Nanobody substitutions against an EthD domain-containing protein

The target was the EthD domain-containing protein from Cylindrobasidium torrendii FP15055 ss-10.

Target sequence: MPDSSTLPTDTTWPVPPKSSRARLLLFVRRKPGLSKEEFREYYYKHHVPSMLAIMPEPKYLKFHLMEINDEINALLESRGAETLKGYDNVMLVEAASWEDLFKIRNDEAFYKARMEDEARFIDVPSVPLPLISIPFLDD

Starting nanobody, numbered sequentially along the chain: QLQLVESGGGLVQAGGSMRLSCAASGFTNLDGMGWHRQAPGKQRELVAKMAAEYTYYDDSVKGRFTISRDNTKNTVYLQMNSLKVEDTAVYYCAAIVYESRRVNNYWGQGTQVTVSS

Computed backbone of the complex, before any changes:
Amino acid sequence: MPDSSTLPTDTTWPVPPKSSRARLLLFVRRKPGLSKEEFREYYYKHHVPSMLAIMPEPKYLKFHLMEINDEINALLESRGAETLKGYDNVMLVEAASWEDLFKIRNDEAFYKARMEDEARFIDVPSVPLPLISIPFLDD
Amino acid sequence: QLQLVESGGGLVQAGGSMRLSCAASGFTNLDGMGWHRQAPGKQRELVAKMAAEYTYYDDSVKGRFTISRDNTKNTVYLQMNSLKVEDTAVYYCAAIVYESRRVNNYWGQGTQVTVSS
Repeated sequence: MPDSSTLPTDTTWPVPPKSSRARLLLFVRRKPGLSKEEFREYYYKHHVPSMLAIMPEPKYLKFHLMEINDEINALLESRGAETLKGYDNVMLVEAASWEDLFKIRNDEAFYKARMEDEARFIDVPSVPLPLISIPFLDD
Repeated sequence: QLQLVESGGGLVQAGGSMRLSCAASGFTNLDGMGWHRQAPGKQRELVAKMAAEYTYYDDSVKGRFTISRDNTKNTVYLQMNSLKVEDTAVYYCAAIVYESRRVNNYWGQGTQVTVSS
């Protein structure tokens, strides 16, 4: 039995260690003059396949391209919530480390190709948000 | 059915030049093409690739090797200049296909390049 006269005074709620896994969100706006359909056609069918094909080591990155859900945003707003405005897509880029992510993403040839191709359909620049994960659940 | 046919390998003196070719057939969706190489006792490694008008080179070959495509985009070339003994390897053509949430490489049979000093 623990000695009651020396009970721990700490509020031990173990916080999981911060993940070393890199996670970067990129907020994307479509280029003025493109319809949503034209933007998505180029993005999904031309840009993404081309960039994945030219990327030096694509197996070290994970990508999740997401559309902003206008219908659910409208529902949330009708109930008084604030929602993120002004973007069309969000891309989540993940790697085992920030070093791995930047080594690939900032590779001179790939960076140049990506910037040139993005300028055809994106209202550049995309807005980066780097994240640190604290994994309270297995995820 | 799906075919990659490489040509152009052989023996060359250090400082020399060589051009490899690879013709792809049977691919309905071809997102890129490239070259990898495998030296004795080493793993296969990327040399160069291209997709649309964009190119990528491994640092070890930048400025010496040039990748290009014909007008049909079904044949890729690798012009190798200023060859070094370290460039000795089997060179494999790759067809690069994005499908089903993966980037897949389809490989040719390989062609031997031997650089002698």

All structures and binding effects described here were predicted by computation, and none was measured.

1. The first step combined D31V in CDR1 with A51Y and E53Q in CDR2. D31 had grazed target P49 and A53, A51 had sat against target S50, A53 and I54, and E53 had formed a salt bridge with target R120. Predicted binding was greatly reduced, and the variant could not be placed reliably. Tyrosine may have been too bulky for the alanine's space, though its effect was not isolated.

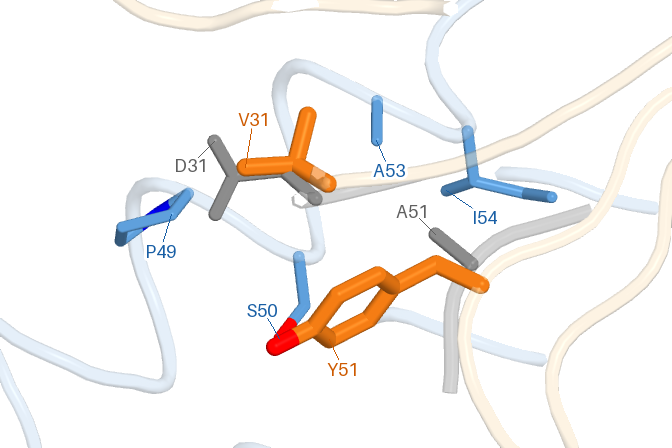
Binder A51Y and D31V beside target P49, S50, A53 and I54, with old side chains gray, new ones orange and target residues blue. Dashes in these pictures mark polar contacts in a single prediction; only those that persist from model to model count as bonds in the text.

2. K49Q replaced a CDR2 lysine that had hydrogen-bonded to the backbone of target A53 and M55 and rested against A53 and I54. The variant ranked far lower, with no dependable binding mode. Lysine's charged tip suits backbone carbonyls exposed near a helix end, and the shorter, neutral glutamine probably could not replace it.

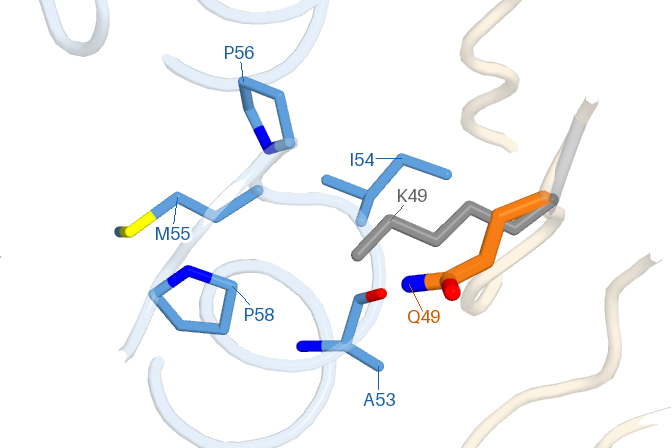
Binder K49Q, overlaid on the baseline pose, near target A53, I54 and M55.

3. Next came E53D, Y56N and, in CDR3, I96L. E53 had paired with target R120, Y56 had lain against target I54 and P56, and I96 had touched target A53. This combination underperformed badly in silico and left the pose uncertain. Losing the aromatic surface at 56 or reshaping residue 96 could have disturbed the packing.

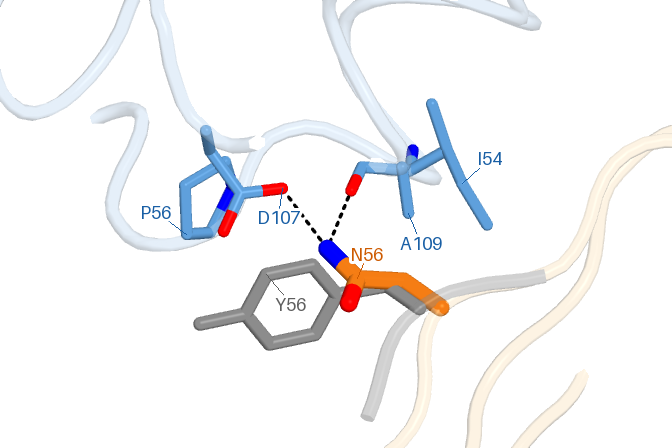
Binder Y56N with target I54, P56, D107 and A109.

4. E53Y, Y54R and S100K were made together. Beside the E53 salt bridge, binder Y54 had contacted target M51, I54, A113, E116 and D117, with hydrogen bonds to D117 and R120. S100 in CDR3 had no consistent partner. The design ranked far below the baseline, and no convincing complex emerged. Removing the well-connected tyrosine was a plausible cause.

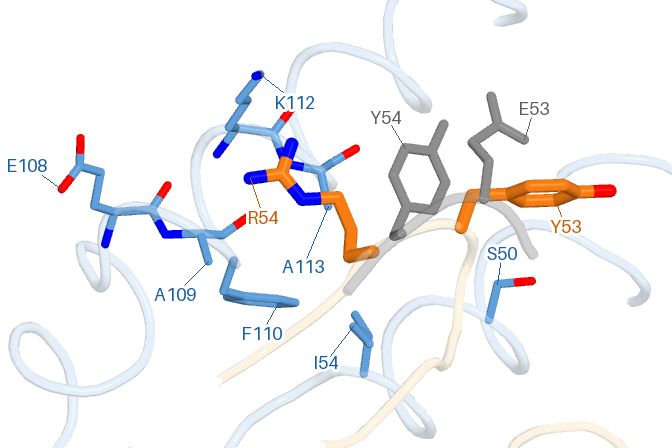
Binder Y54R and E53Y, overlaid on the baseline pose, near target S50, I54 and A113.

5. D31I alone changed the CDR1 aspartate that had only brushed target P49 and A53. Predicted binding was improved, and this became the baseline. I31 packed against target P49, L52 and A53, suggesting that this nonpolar helix surface preferred a hydrocarbon side chain to a carboxylate, which is costly to take out of water. Elsewhere, binder Y56 gained a hydrogen bond to target D107, while binder A51 lost contact with target A53.

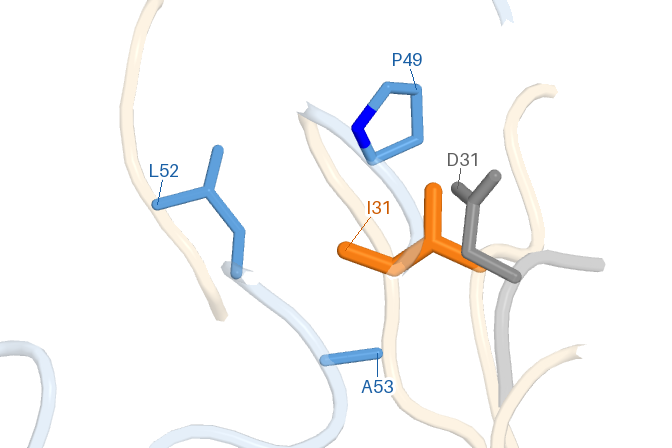
Binder D31I with target P49, L52 and A53.

6. This step introduced G32T, Y54R and Y56F. G32 in CDR1 had skimmed target A53, Y54 had hydrogen-bonded to target D117 and R120, and Y56 had touched target I54, P56, D107 and A109. The result was a much lower rank, without a trustworthy pose. Both tyrosine hydroxyls were gone, and threonine may have crowded the glycine's site, but these effects could not be separated.

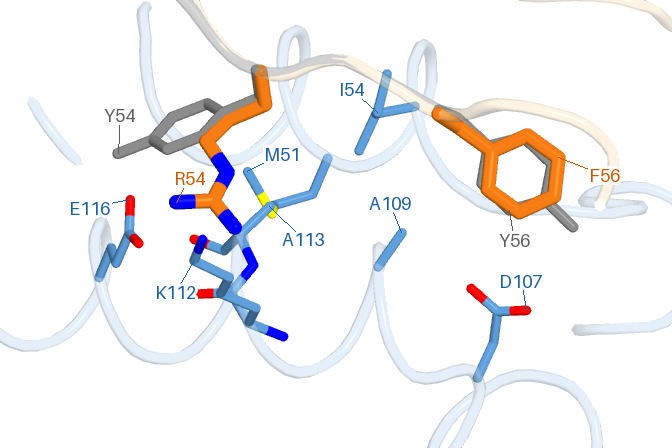
Binder Y54R and Y56F, overlaid on the baseline pose, near target M51, I54, D107 and A113.

7. I31W was combined with T55A and Y56V in CDR2. I31 had covered target P49, L52 and A53, T55 had lightly touched target I54 and A109, and Y56 had supplied packing and the hydrogen bond to target D107. The variant outperformed the baseline in silico, so all three substitutions were carried forward. W31 contacted target P49 and L52, V56 contacted target I54 and A109, and A55 had no stable partner. Binder Y98 also lost its contact with target L52. Nonpolar packing persisted at 31 and 56, but the contacts did not explain the gain.

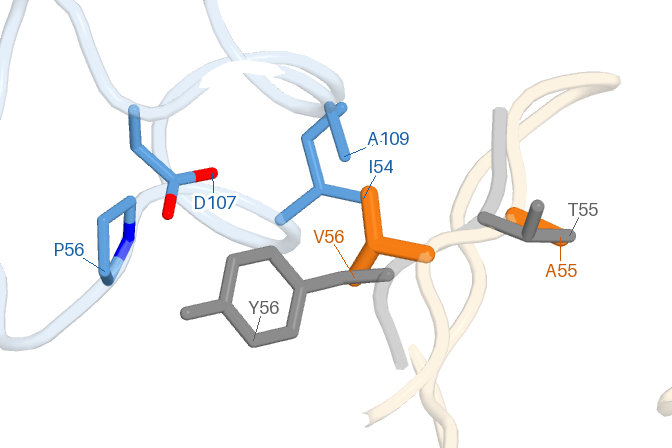
Binder Y56V and T55A with target I54, P56, D107 and A109.

8. G32N, M50W and Y54R followed. G32 and CDR2 residue M50 had made marginal contact with target A53 and I54, respectively, whereas Y54 had nestled among target M51, A113, E116 and D117. Predicted binding was sharply reduced, and the nanobody's placement was unresolved. The missing tyrosine may have been enough, although added bulk at 32 and 50 could have contributed.

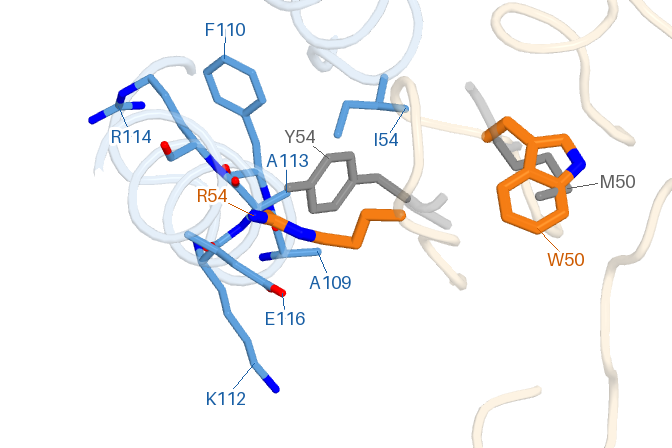
Binder Y54R and M50W, overlaid on the baseline pose, near target I54, A109, A113 and E116.

9. The substitutions here were E53K, Y54L and I96K. E53 had paired with target R120 while lying near the like-charged D117, Y54 had hydrogen-bonded to both, and I96 had rested on target A53. The design ranked far lower and gave no reliable complex. Possible reasons included repulsion from target R120, the lost tyrosine bonds and a charge placed at a nonpolar contact.

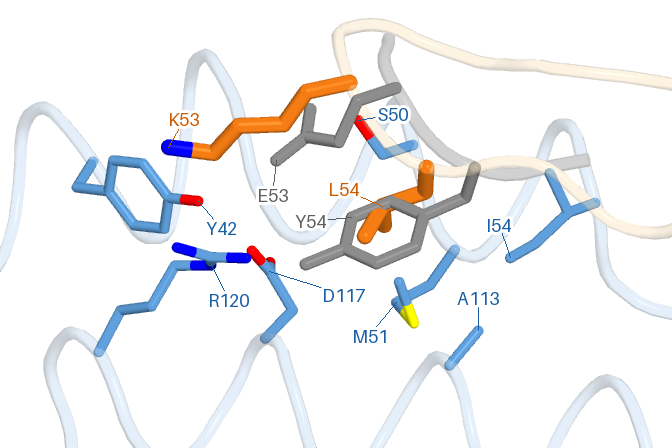
Binder Y54L and E53K with target M51, I54, D117 and R120.

10. Y54N changed only the tyrosine that had packed against target M51, A113, E116 and D117 and bonded to D117 and R120. It underperformed in silico by a wide margin. N54 touched only target M51. Although asparagine can form hydrogen bonds, it was apparently too short to reach those partners or fill the ring's space.

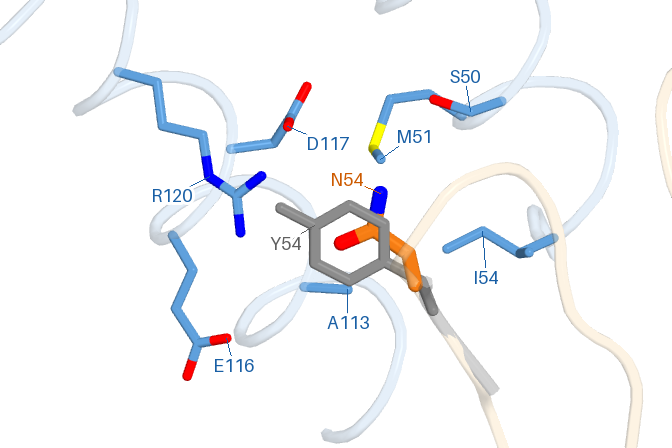
Binder Y54N with target M51, A113, E116, D117 and R120.

11. A52Q, E53Y and V56L all fell in CDR2. A52 had grazed target S50, E53 had bridged to target R120, and V56 had sat against target I54 and A109. Predicted binding was reduced. Q52 still only grazed target S50, Y53 found no steady partner, and L56 contacted target P56 instead, while binder Y54 picked up target I54. The lost salt bridge or the shifted packing at 56 might have accounted for the decline.

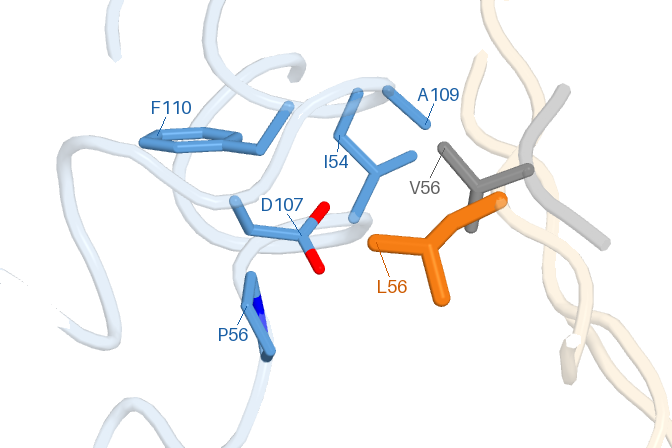
Binder V56L with target I54, P56, D107 and A109.

12. Y54L was tried alone, replacing the ring that had lain among target M51, A113, E116 and D117. Its rank was far lower than the baseline's. L54 retained only a contact with target D117, and binder E53 no longer sat close to that residue's like charge. Hydrophobicity alone seemed insufficient here, probably because leucine lacks both the flat ring and the hydroxyl.

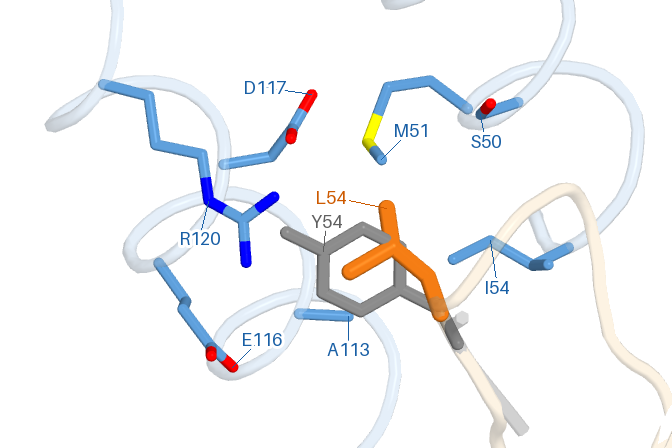
Binder Y54L with target M51, A113, E116, D117 and R120.

13. This step joined W31I, E53Y and Y54R. W31 had contacted target P49 and L52, E53 had paired with target R120, and Y54 had bonded to target D117 and R120. The variant heavily underperformed in silico. I31 added target A53, and binder K49 and Y98 regained packing on target A53 and L52, respectively, but Y53 had no lasting contact. R54 formed salt bridges with target E116 and D117 while approaching the positive R120. That repulsion and the missing ring may have outweighed the new charge pairs.

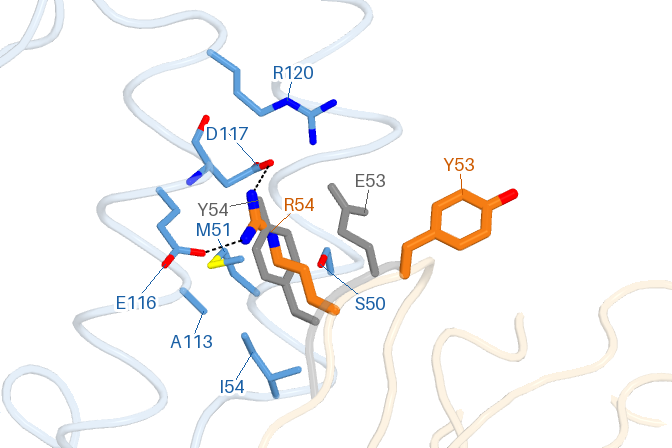
Binder Y54R and E53Y with target E116, D117 and R120.

14. W31I was then combined with E53D and V56K. W31 had rested on target P49 and L52, E53 had lain near target D117 and bridged to R120, and V56 had touched target I54 and A109. This design ranked higher and became the baseline. I31 covered target P49, L52 and A53, while D53 made no consistent contact. K56 packed on target A109 and formed a salt bridge with target D107. Binder framework residue K62 also paired with target E108, and binder A51 and Y54 gained contact with target I54. Better charge matching at this acidic patch plausibly helped, though no single substitution could be credited.

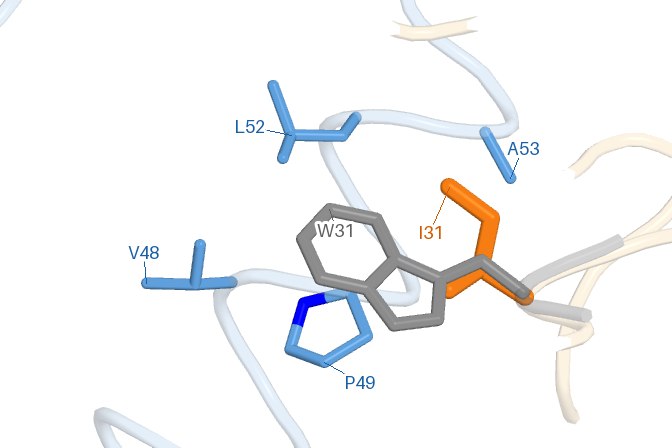
Binder W31I with target V48, P49, L52 and A53.

15. I31W, K49Y and Y54K were applied together. I31 had covered target P49, L52 and A53, K49 had bonded to the backbone of target A53 and M55, and Y54 had bonded to target D117 and R120. Predicted binding was strongly reduced, with no credible pose. The likely cause was removing both hydrogen-bonding anchors, each already sensitive to single substitutions.

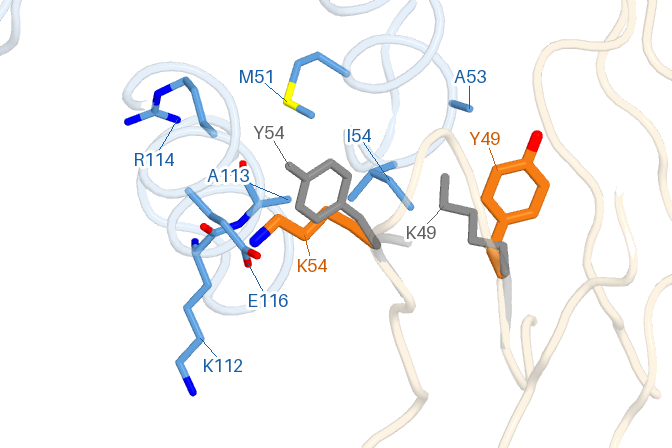
Binder Y54K and K49Y, overlaid on the baseline pose, near target M51, A53, I54 and E116.

The best design came from step 14 and differed from the start by D31I, E53D and Y56K, together with T55A from step 7. It ranked far higher than the starting nanobody, and its interface was predicted with confidence.

Final sequence: QLQLVESGGGLVQAGGSMRLSCAASGFTNLIGMGWHRQAPGKQRELVAKMAADYAKYDDSVKGRFTISRDNTKNTVYLQMNSLKVEDTAVYYCAAIVYESRRVNNYWGQGTQVTVSS

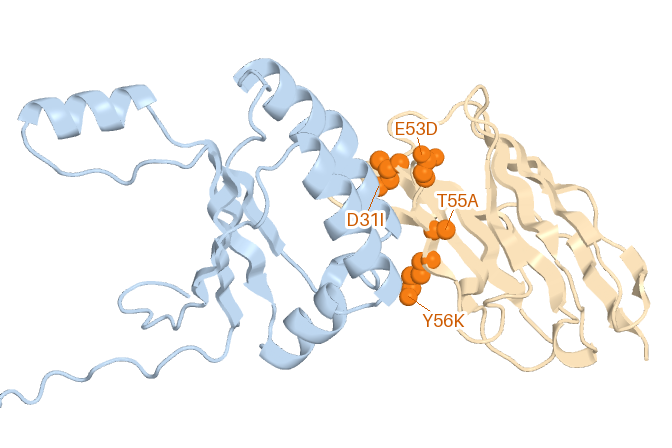
The whole final complex, with the target pale blue, the binder pale orange and side chains differing from the start as orange spheres.

The predictions favored a binder anchored by K49, reaching the backbone of target A53 and M55, and Y54, combining aromatic packing with hydrogen bonds to target D117 and R120. They also favored a nonpolar residue such as isoleucine at 31, facing target P49, L52 and A53. Binder A51, I96, Y98 and V103 supplied further nonpolar packing, though none was tested alone. Lysines at 56 and 62 appeared to suit target D107 and E108, while the salt bridge from binder position 53 was dispensable in that setting. The clearest things to avoid for predicted binding were aspartate at 31, glutamine in place of K49, and giving up Y54, since every variant lacking that tyrosine ranked far lower.